User: The target is an (S)-ureidoglycine aminohydrolase cupin domain-containing protein from Hyphomicrobiales: MADIATPAVHSLRLQSSLKIGDGTPTGADNLYTDPAGELSVGYWVSDVTSMPVNYTEDEVCVILEGRVRLTAADGASETYGPGDHFFIPSGFSGTWETLEPIRKLYVIREKLTV
The starting nanobody is: QVQLVESGGGLVQAGGSLRLSCAASGYTSSILAMGWFRQAPGKEREGVAAMVIGTDYTLYADSVKGRFTISRDKGKNTVYLQMDSLKPEDTATYYCAARLFGEGLGGWRQWGQGTQVTVSS

The predicted pose of the binder on its target:
Amino acid sequence: MADIATPAVHSLRLQSSLKIGDGTPTGADNLYTDPAGELSVGYWVSDVTSMPVNYTEDEVCVILEGRVRLTAADGASETYGPGDHFFIPSGFSGTWETLEPIRKLYVIREKLTV
Amino acid sequence: QVQLVESGGGLVQAGGSLRLSCAASGYTSSILAMGWFRQAPGKEREGVAAMVIGTDYTLYADSVKGRFTISRDKGKNTVYLQMDSLKPEDTATYYCAARLFGEGLGGWRQWGQGTQVTVSS
């Protein structure tokens, strides 16, 4: 790629064409990762499913489509739908239940270590 | 889903070299990083080397710096571990692992089945 000149305002826009719906597998359209892999920005999609989560990263989520229920290890839960935004801190453990096929914008931060 | 398959293990004399390969398949666009871990009998699994996919940033365990090199094939989702100046203490099962975007599972989520490396005196 040629050297990047000063970016124009329109090149700062985040967009995704990921599809959601029947049979769509879980996937990500990652738009940016810094050189050391610490900060990532992108879009994530999933069909209806339930999965355990154990966050070692910090994550800001914005739900664009669909619906999710997060249940913490102590049993407390919240449900998020289109337009909701929330923060999942490092150390959060629980369950991510996708209740309707979902699309979210994410900002994730975690230092890579071995 | 991402699947990882290691190859390249074997028996080698001390001072020798081996190159391990890990091929990734499936939703490989979801991979943030790939890395190598090892486990000797009776010991805990330990990290060896890792690489951020796309930027090629690398990091290494102190015990292998200068002897091992992680690299990747730019045309494929395959990472390699070049192991030079091998020592008997490098004997272990070596595992490839991947860290994925957006899954909220922390750490290294996907693992291969492992390949044996045995370094004889």
Where do they meet?

Model: With each chain numbered sequentially, the binder's CDR1 reaches target P25, and CDR2 covers the target loop P35 to G37. CDR3 runs along target V53 to T56 and the strands around N30 and W44. All three loops touch L112 in the target's tail. Every structure and outcome here is computed: binding is predicted from a model's scoring of the interface, not measured.

User: What does G104N+L105V do in CDR3?

Model: It is predicted to be neutral. Binder N104 gives up glycine's backbone hydrogen bond to target N54, but meets target W44 and W96 and bonds to Y55 and K104. Valine, like leucine, rests on target V53. The exchanges seem to cancel, so the start remains the incumbent.

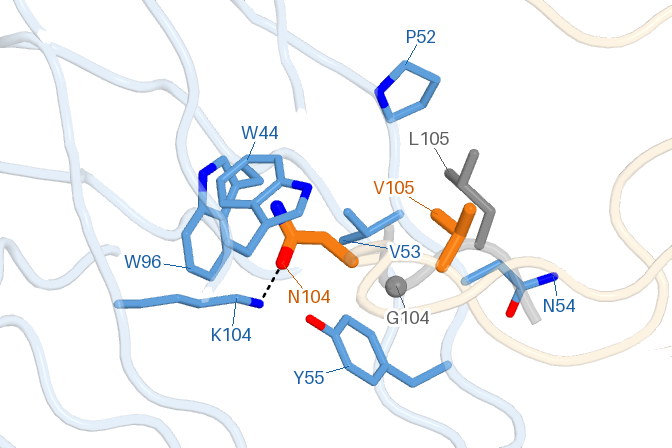
G104N+L105V near target W44, V53, Y55 and W96, with old side chains gray, new ones orange and target residues blue. These views use one predicted model apiece and draw its polar contacts as dashes; the discussion ignores those that don't recur across predictions.

User: And F101V+L105E?

Model: The score is essentially level, and neither swap is kept. Binder position 101 trades target N30 and S40 for Y106, while E105 leaves target V53 and only grazes E57.

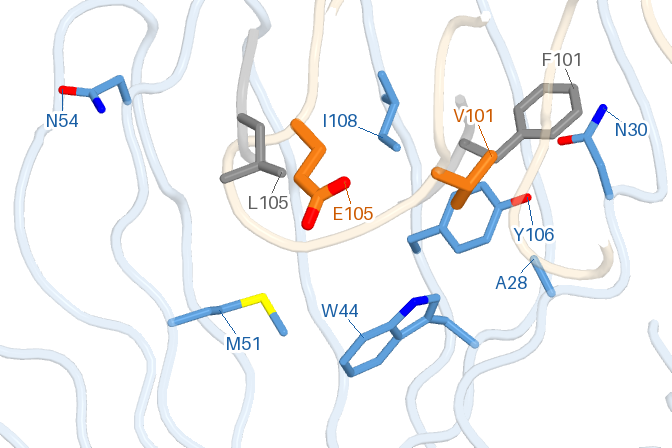
F101V+L105E beside target N30, M51 and Y106.

User: What about F101L+E103A?

Model: A predicted gain, making this the incumbent. Binder L101 keeps target N30. The glutamate at 103 only skims target M51 and V53, whereas alanine nestles against W44 and W96. A small nonpolar group plausibly suits those rings better than a charge, though the swaps share the credit.

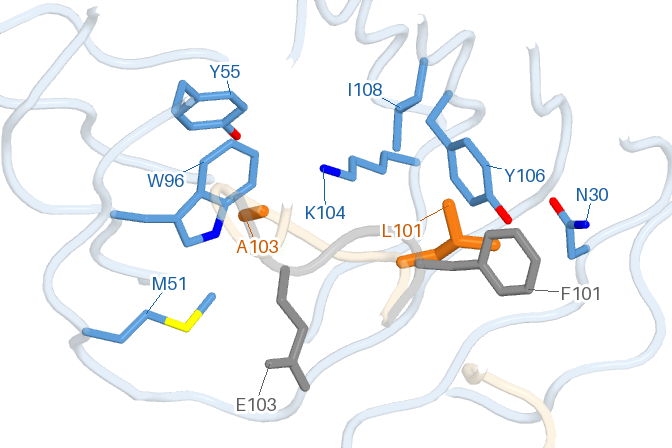
F101L+E103A among target N30, M51, W96 and Y106.

User: How does Y57F+G104F fare?

Model: Predicted affinity is about unchanged, so the incumbent stays. In CDR2, F57 holds target A36 but loses P35. Binder F104 replaces backbone bonds to target Y55 and E57 with broad contact, including W44, M51 and W96. The pose shifts and neighbouring CDR3 contacts drop away, perhaps offsetting the added packing.

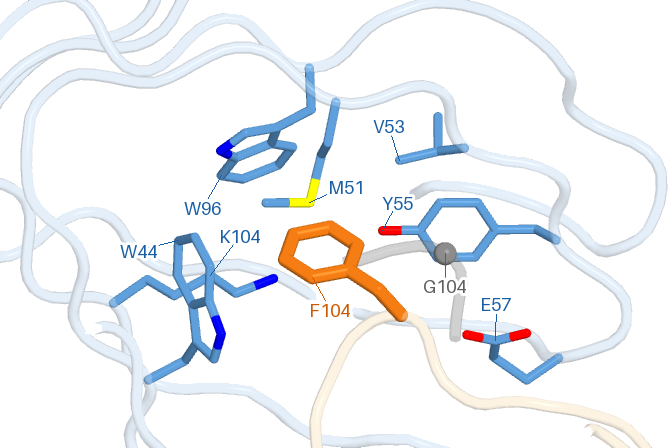
G104F with target W44, M51, Y55 and W96.

User: L105F by itself?

Model: This variant is inferior by the score. The binder's backbone bond from 105 to target E57 disappears, and the ring merely brushes target W44, M51 and E57, apparently bringing little in return.

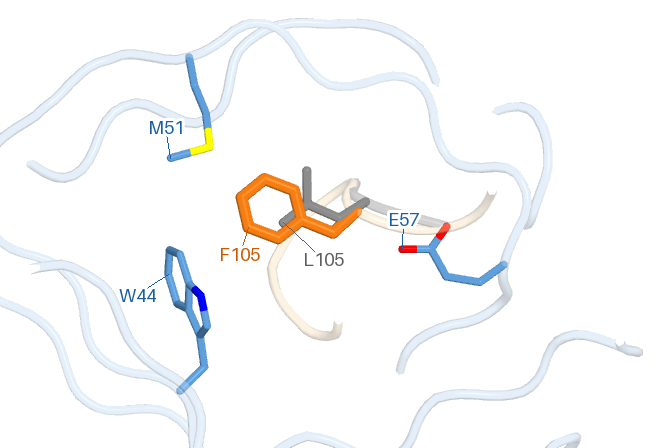
L105F near target W44, M51 and E57.

User: What happens with A50Q+R99I?

Model: The predicted effect is negative. Q50 in CDR2 makes firmer contact with target V114. In CDR3, I99 still touches target L112 but cannot reproduce arginine's salt bridge to E110 or its hydrogen bond to the K111 backbone, the likelier source of the loss.

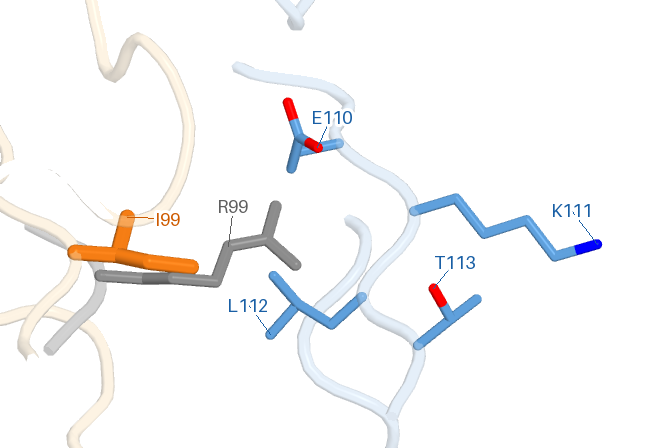
R99I alongside target E110, K111 and L112.

User: And G107A?

Model: It is predicted to be deleterious. The binder backbone here keeps its bond to target T56 but loses the one to E110, and binder A103 leaves target W44. The loop may need glycine's flexibility or small size.

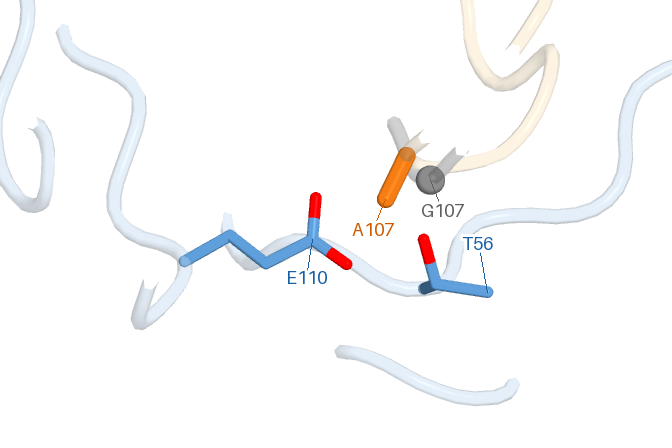
G107A with target T56 and E110.

User: What comes of G54A+L105Q?

Model: Predicted affinity is higher, and both swaps join the incumbent. Binder position 54 in CDR2 has no stable contact either way, and Q105 keeps leucine's backbone bond to target E57. The contacts do not explain the gain.

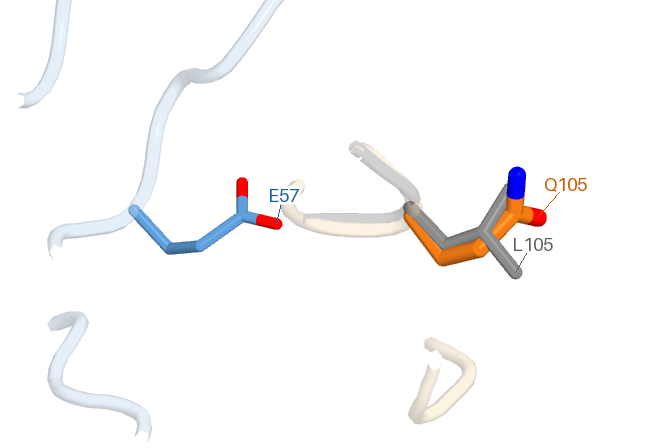
L105Q beside target E57.

User: How about Y27K in CDR1?

Model: A predicted loss. The binder's tyrosine lies across target T24, P25 and T26, while lysine offers only a hydrogen bond to the T26 backbone. A flat ring probably covers this proline-centred patch better than a flexible, charged chain.

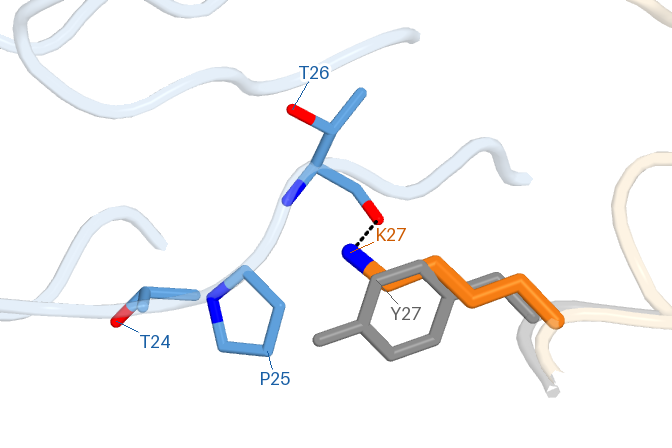
Y27K near target T24, P25 and T26.

User: And Y27I+G107T?

Model: By the score, it is inferior. Binder I27 hardly reaches target T26. Binder T107 bonds to both target T56 and E110, but the backbone at binder 104 and 105 lets go of target E57. Either swap could be responsible.

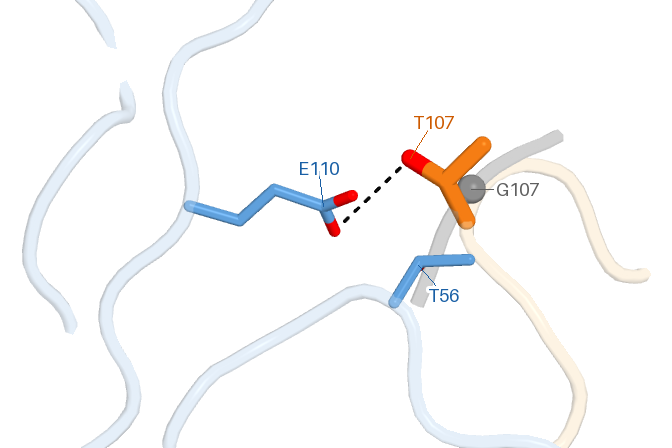
G107T beside target T56 and E110.

User: What does A33S+T55D do?

Model: It brings a large predicted loss. In CDR1, serine weakens alanine's contact with target L112. In CDR2, D55 abandons threonine's packing and backbone bond at target P35 and bonds to target T33 instead. Both swaps put more polar groups at nonpolar contacts, which may account for it.

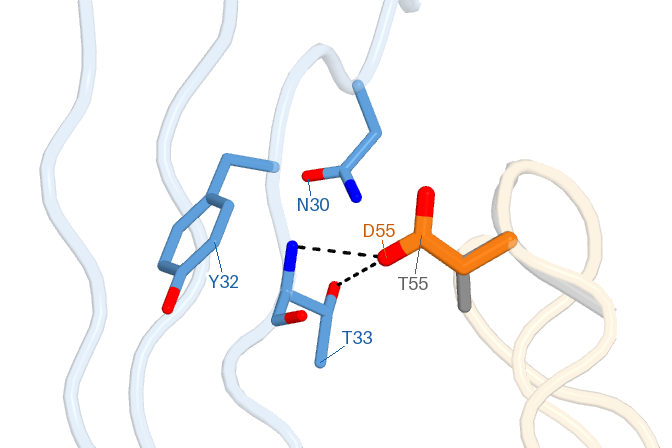
T55D near target N30, Y32 and T33, with the old binder overlaid on the new pose.

User: R99S+G104V?

Model: Predicted affinity is lower. Binder S99 loses all of arginine's contacts with target E110, K111 and L112. Binder V104 settles against target W44, M51, V53, Y55 and W96, but no longer bonds to E57. As with R99I, the missing salt bridge is a suspect, though neither variant isolates it.

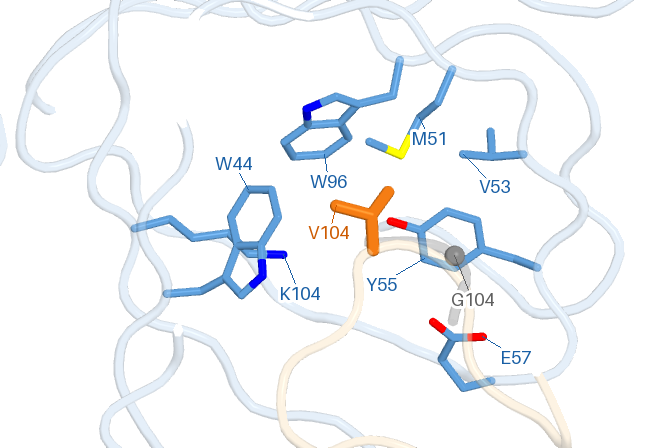
G104V among target W44, M51, V53, Y55 and W96.

User: What about L32D+L59F?

Model: The predicted effect is positive, giving a new incumbent. In CDR1, D32 leaves target T33 and only skirts S40. In CDR2, F59 drops target T113 but spans A36, L112 and V114, and binder R99 now bonds to the backbone of target G37 and E110 instead of K111. A ring bridging loop and tail is a plausible cause, although D32 may contribute.

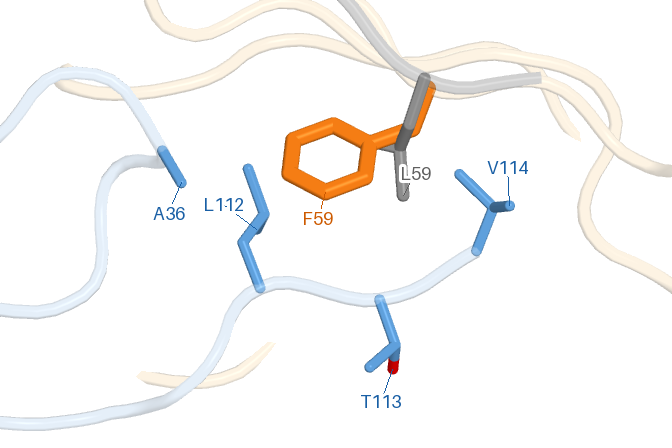
L59F with target A36, L112, T113 and V114.

User: And Y27V+G102R?

Model: This variant is far inferior by the score. Binder V27 loses target P25 and T26 altogether. In CDR3, G102 lies loosely near several target residues, including W44 and K104, while arginine only grazes E57. Binder L101 and A103 also lose target Y106 and W96, so bulk at 102 may unsettle the loop.

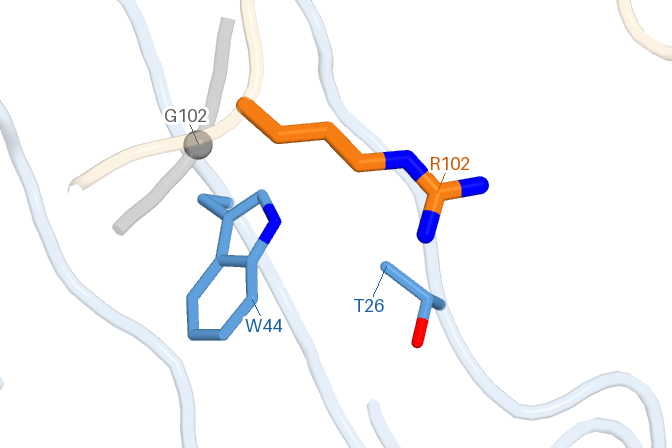
G102R near target T26 and W44.

User: W108V alone?

Model: It is predicted to be strongly deleterious. This CDR3 tryptophan leans on target L112 and hydrogen-bonds to the T113 backbone. Valine has neither the reach nor a side-chain donor, and makes no lasting contact. The indole likely anchors the target's tail.

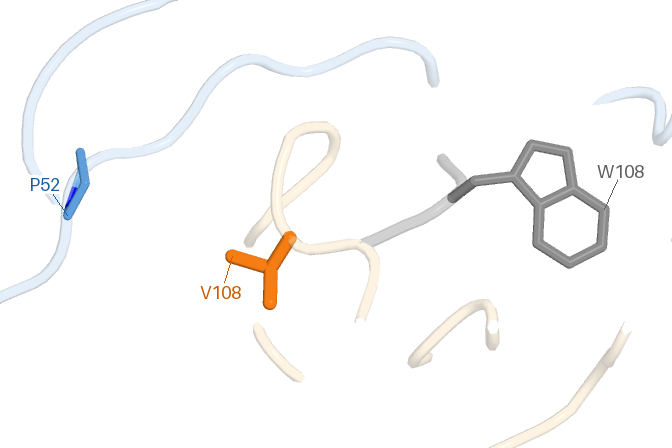
W108V with target P52, the old binder overlaid on the new pose.

User: How does S30T fare?

Model: It is superior by the score and is carried forward. The CDR1 serine only brushes target G27 and A28, whereas threonine sits snugly on G27. Its extra methyl probably fills space over that glycine.

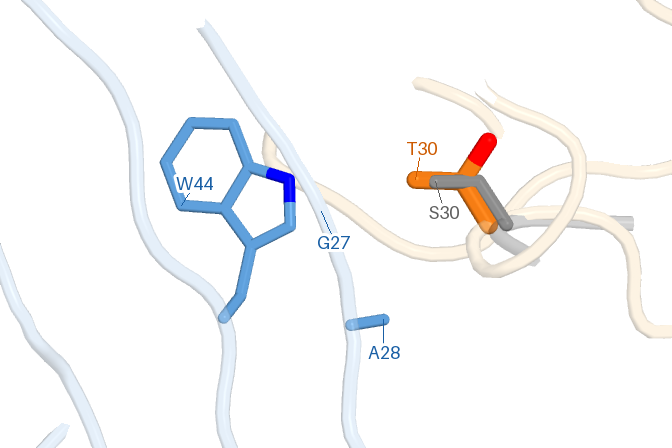
S30T near target G27, A28 and W44.

User: What of F59Y+G106Y?

Model: Predicted affinity is much lower. Binder Y59 keeps its packing and adds a bond to the target A36 backbone. The tyrosine at binder 106 trades a backbone bond to target E57 for contacts with target S40, E57, I108 and E110, while binder R99 loses its salt bridge to E110. The new ring may crowd out that pairing.

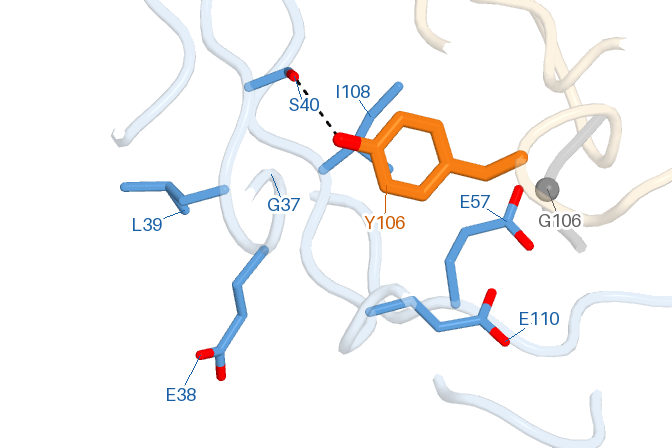
G106Y among target S40, E57, I108 and E110.

User: And Y27R+G104R?

Model: The predicted effect is strongly negative. Binder R27 only skims target T24 to T26, and binder S29 and T30 lose their contacts too. Binder R104 gives up backbone bonds to target Y55 and E57 for contact with I108 and a salt bridge to E110. That new charge pair apparently cannot offset the disruption in both loops.

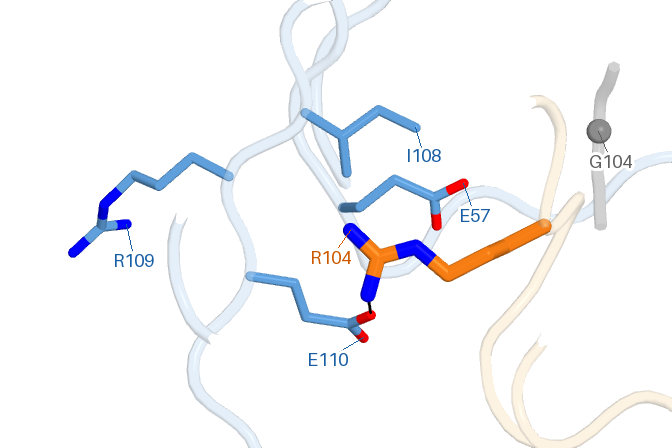
G104R near target E57, I108 and E110, with the old binder overlaid on the new pose.

User: Which design is best overall?

Model: The one carrying S30T+L32D+G54A+L59F+F101L+E103A+L105Q. Its predicted affinity is far higher than the start's, and its interface is modelled with confidence.
Its sequence is: QVQLVESGGGLVQAGGSLRLSCAASGYTSTIDAMGWFRQAPGKEREGVAAMVIATDYTFYADSVKGRFTISRDKGKNTVYLQMDSLKPEDTATYYCAARLLGAGQGGWRQWGQGTQVTVSS

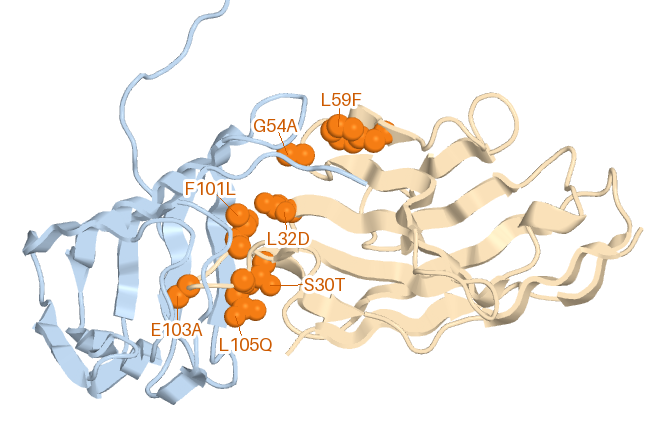
The whole final complex, with the target pale blue, the binder pale orange and side chains that differ from the start as orange spheres.

User: What does this target want from a binder?

Model: The predictions favor nonpolar cover for target L112 and V114, supplied by binder A33, F59 and W108, with binder R99 pairing with target E110. Binder T55 and Y57 hold the target's P35 loop. In CDR1, they favor the Y27 ring over target P25 and threonine at 30 against target G27.

In CDR3, they favor modest nonpolar side chains, with L101 against target N30 and Y106 and A103 against target W44 and W96. The backbone of binder 104 to 107 should stay free to bond with target Y55 to E57. Glycine at 107 looks important, while 104 accepts asparagine or phenylalanine in paired swaps without a predicted gain.

The single swaps argue against lysine at binder 27, phenylalanine at 105, alanine at 107 and valine at 108. Less certainly, since the evidence comes from pairs, the predictions disfavor removing R99, adding polarity at binder 33 and 55, and putting bulk at 102 or 106.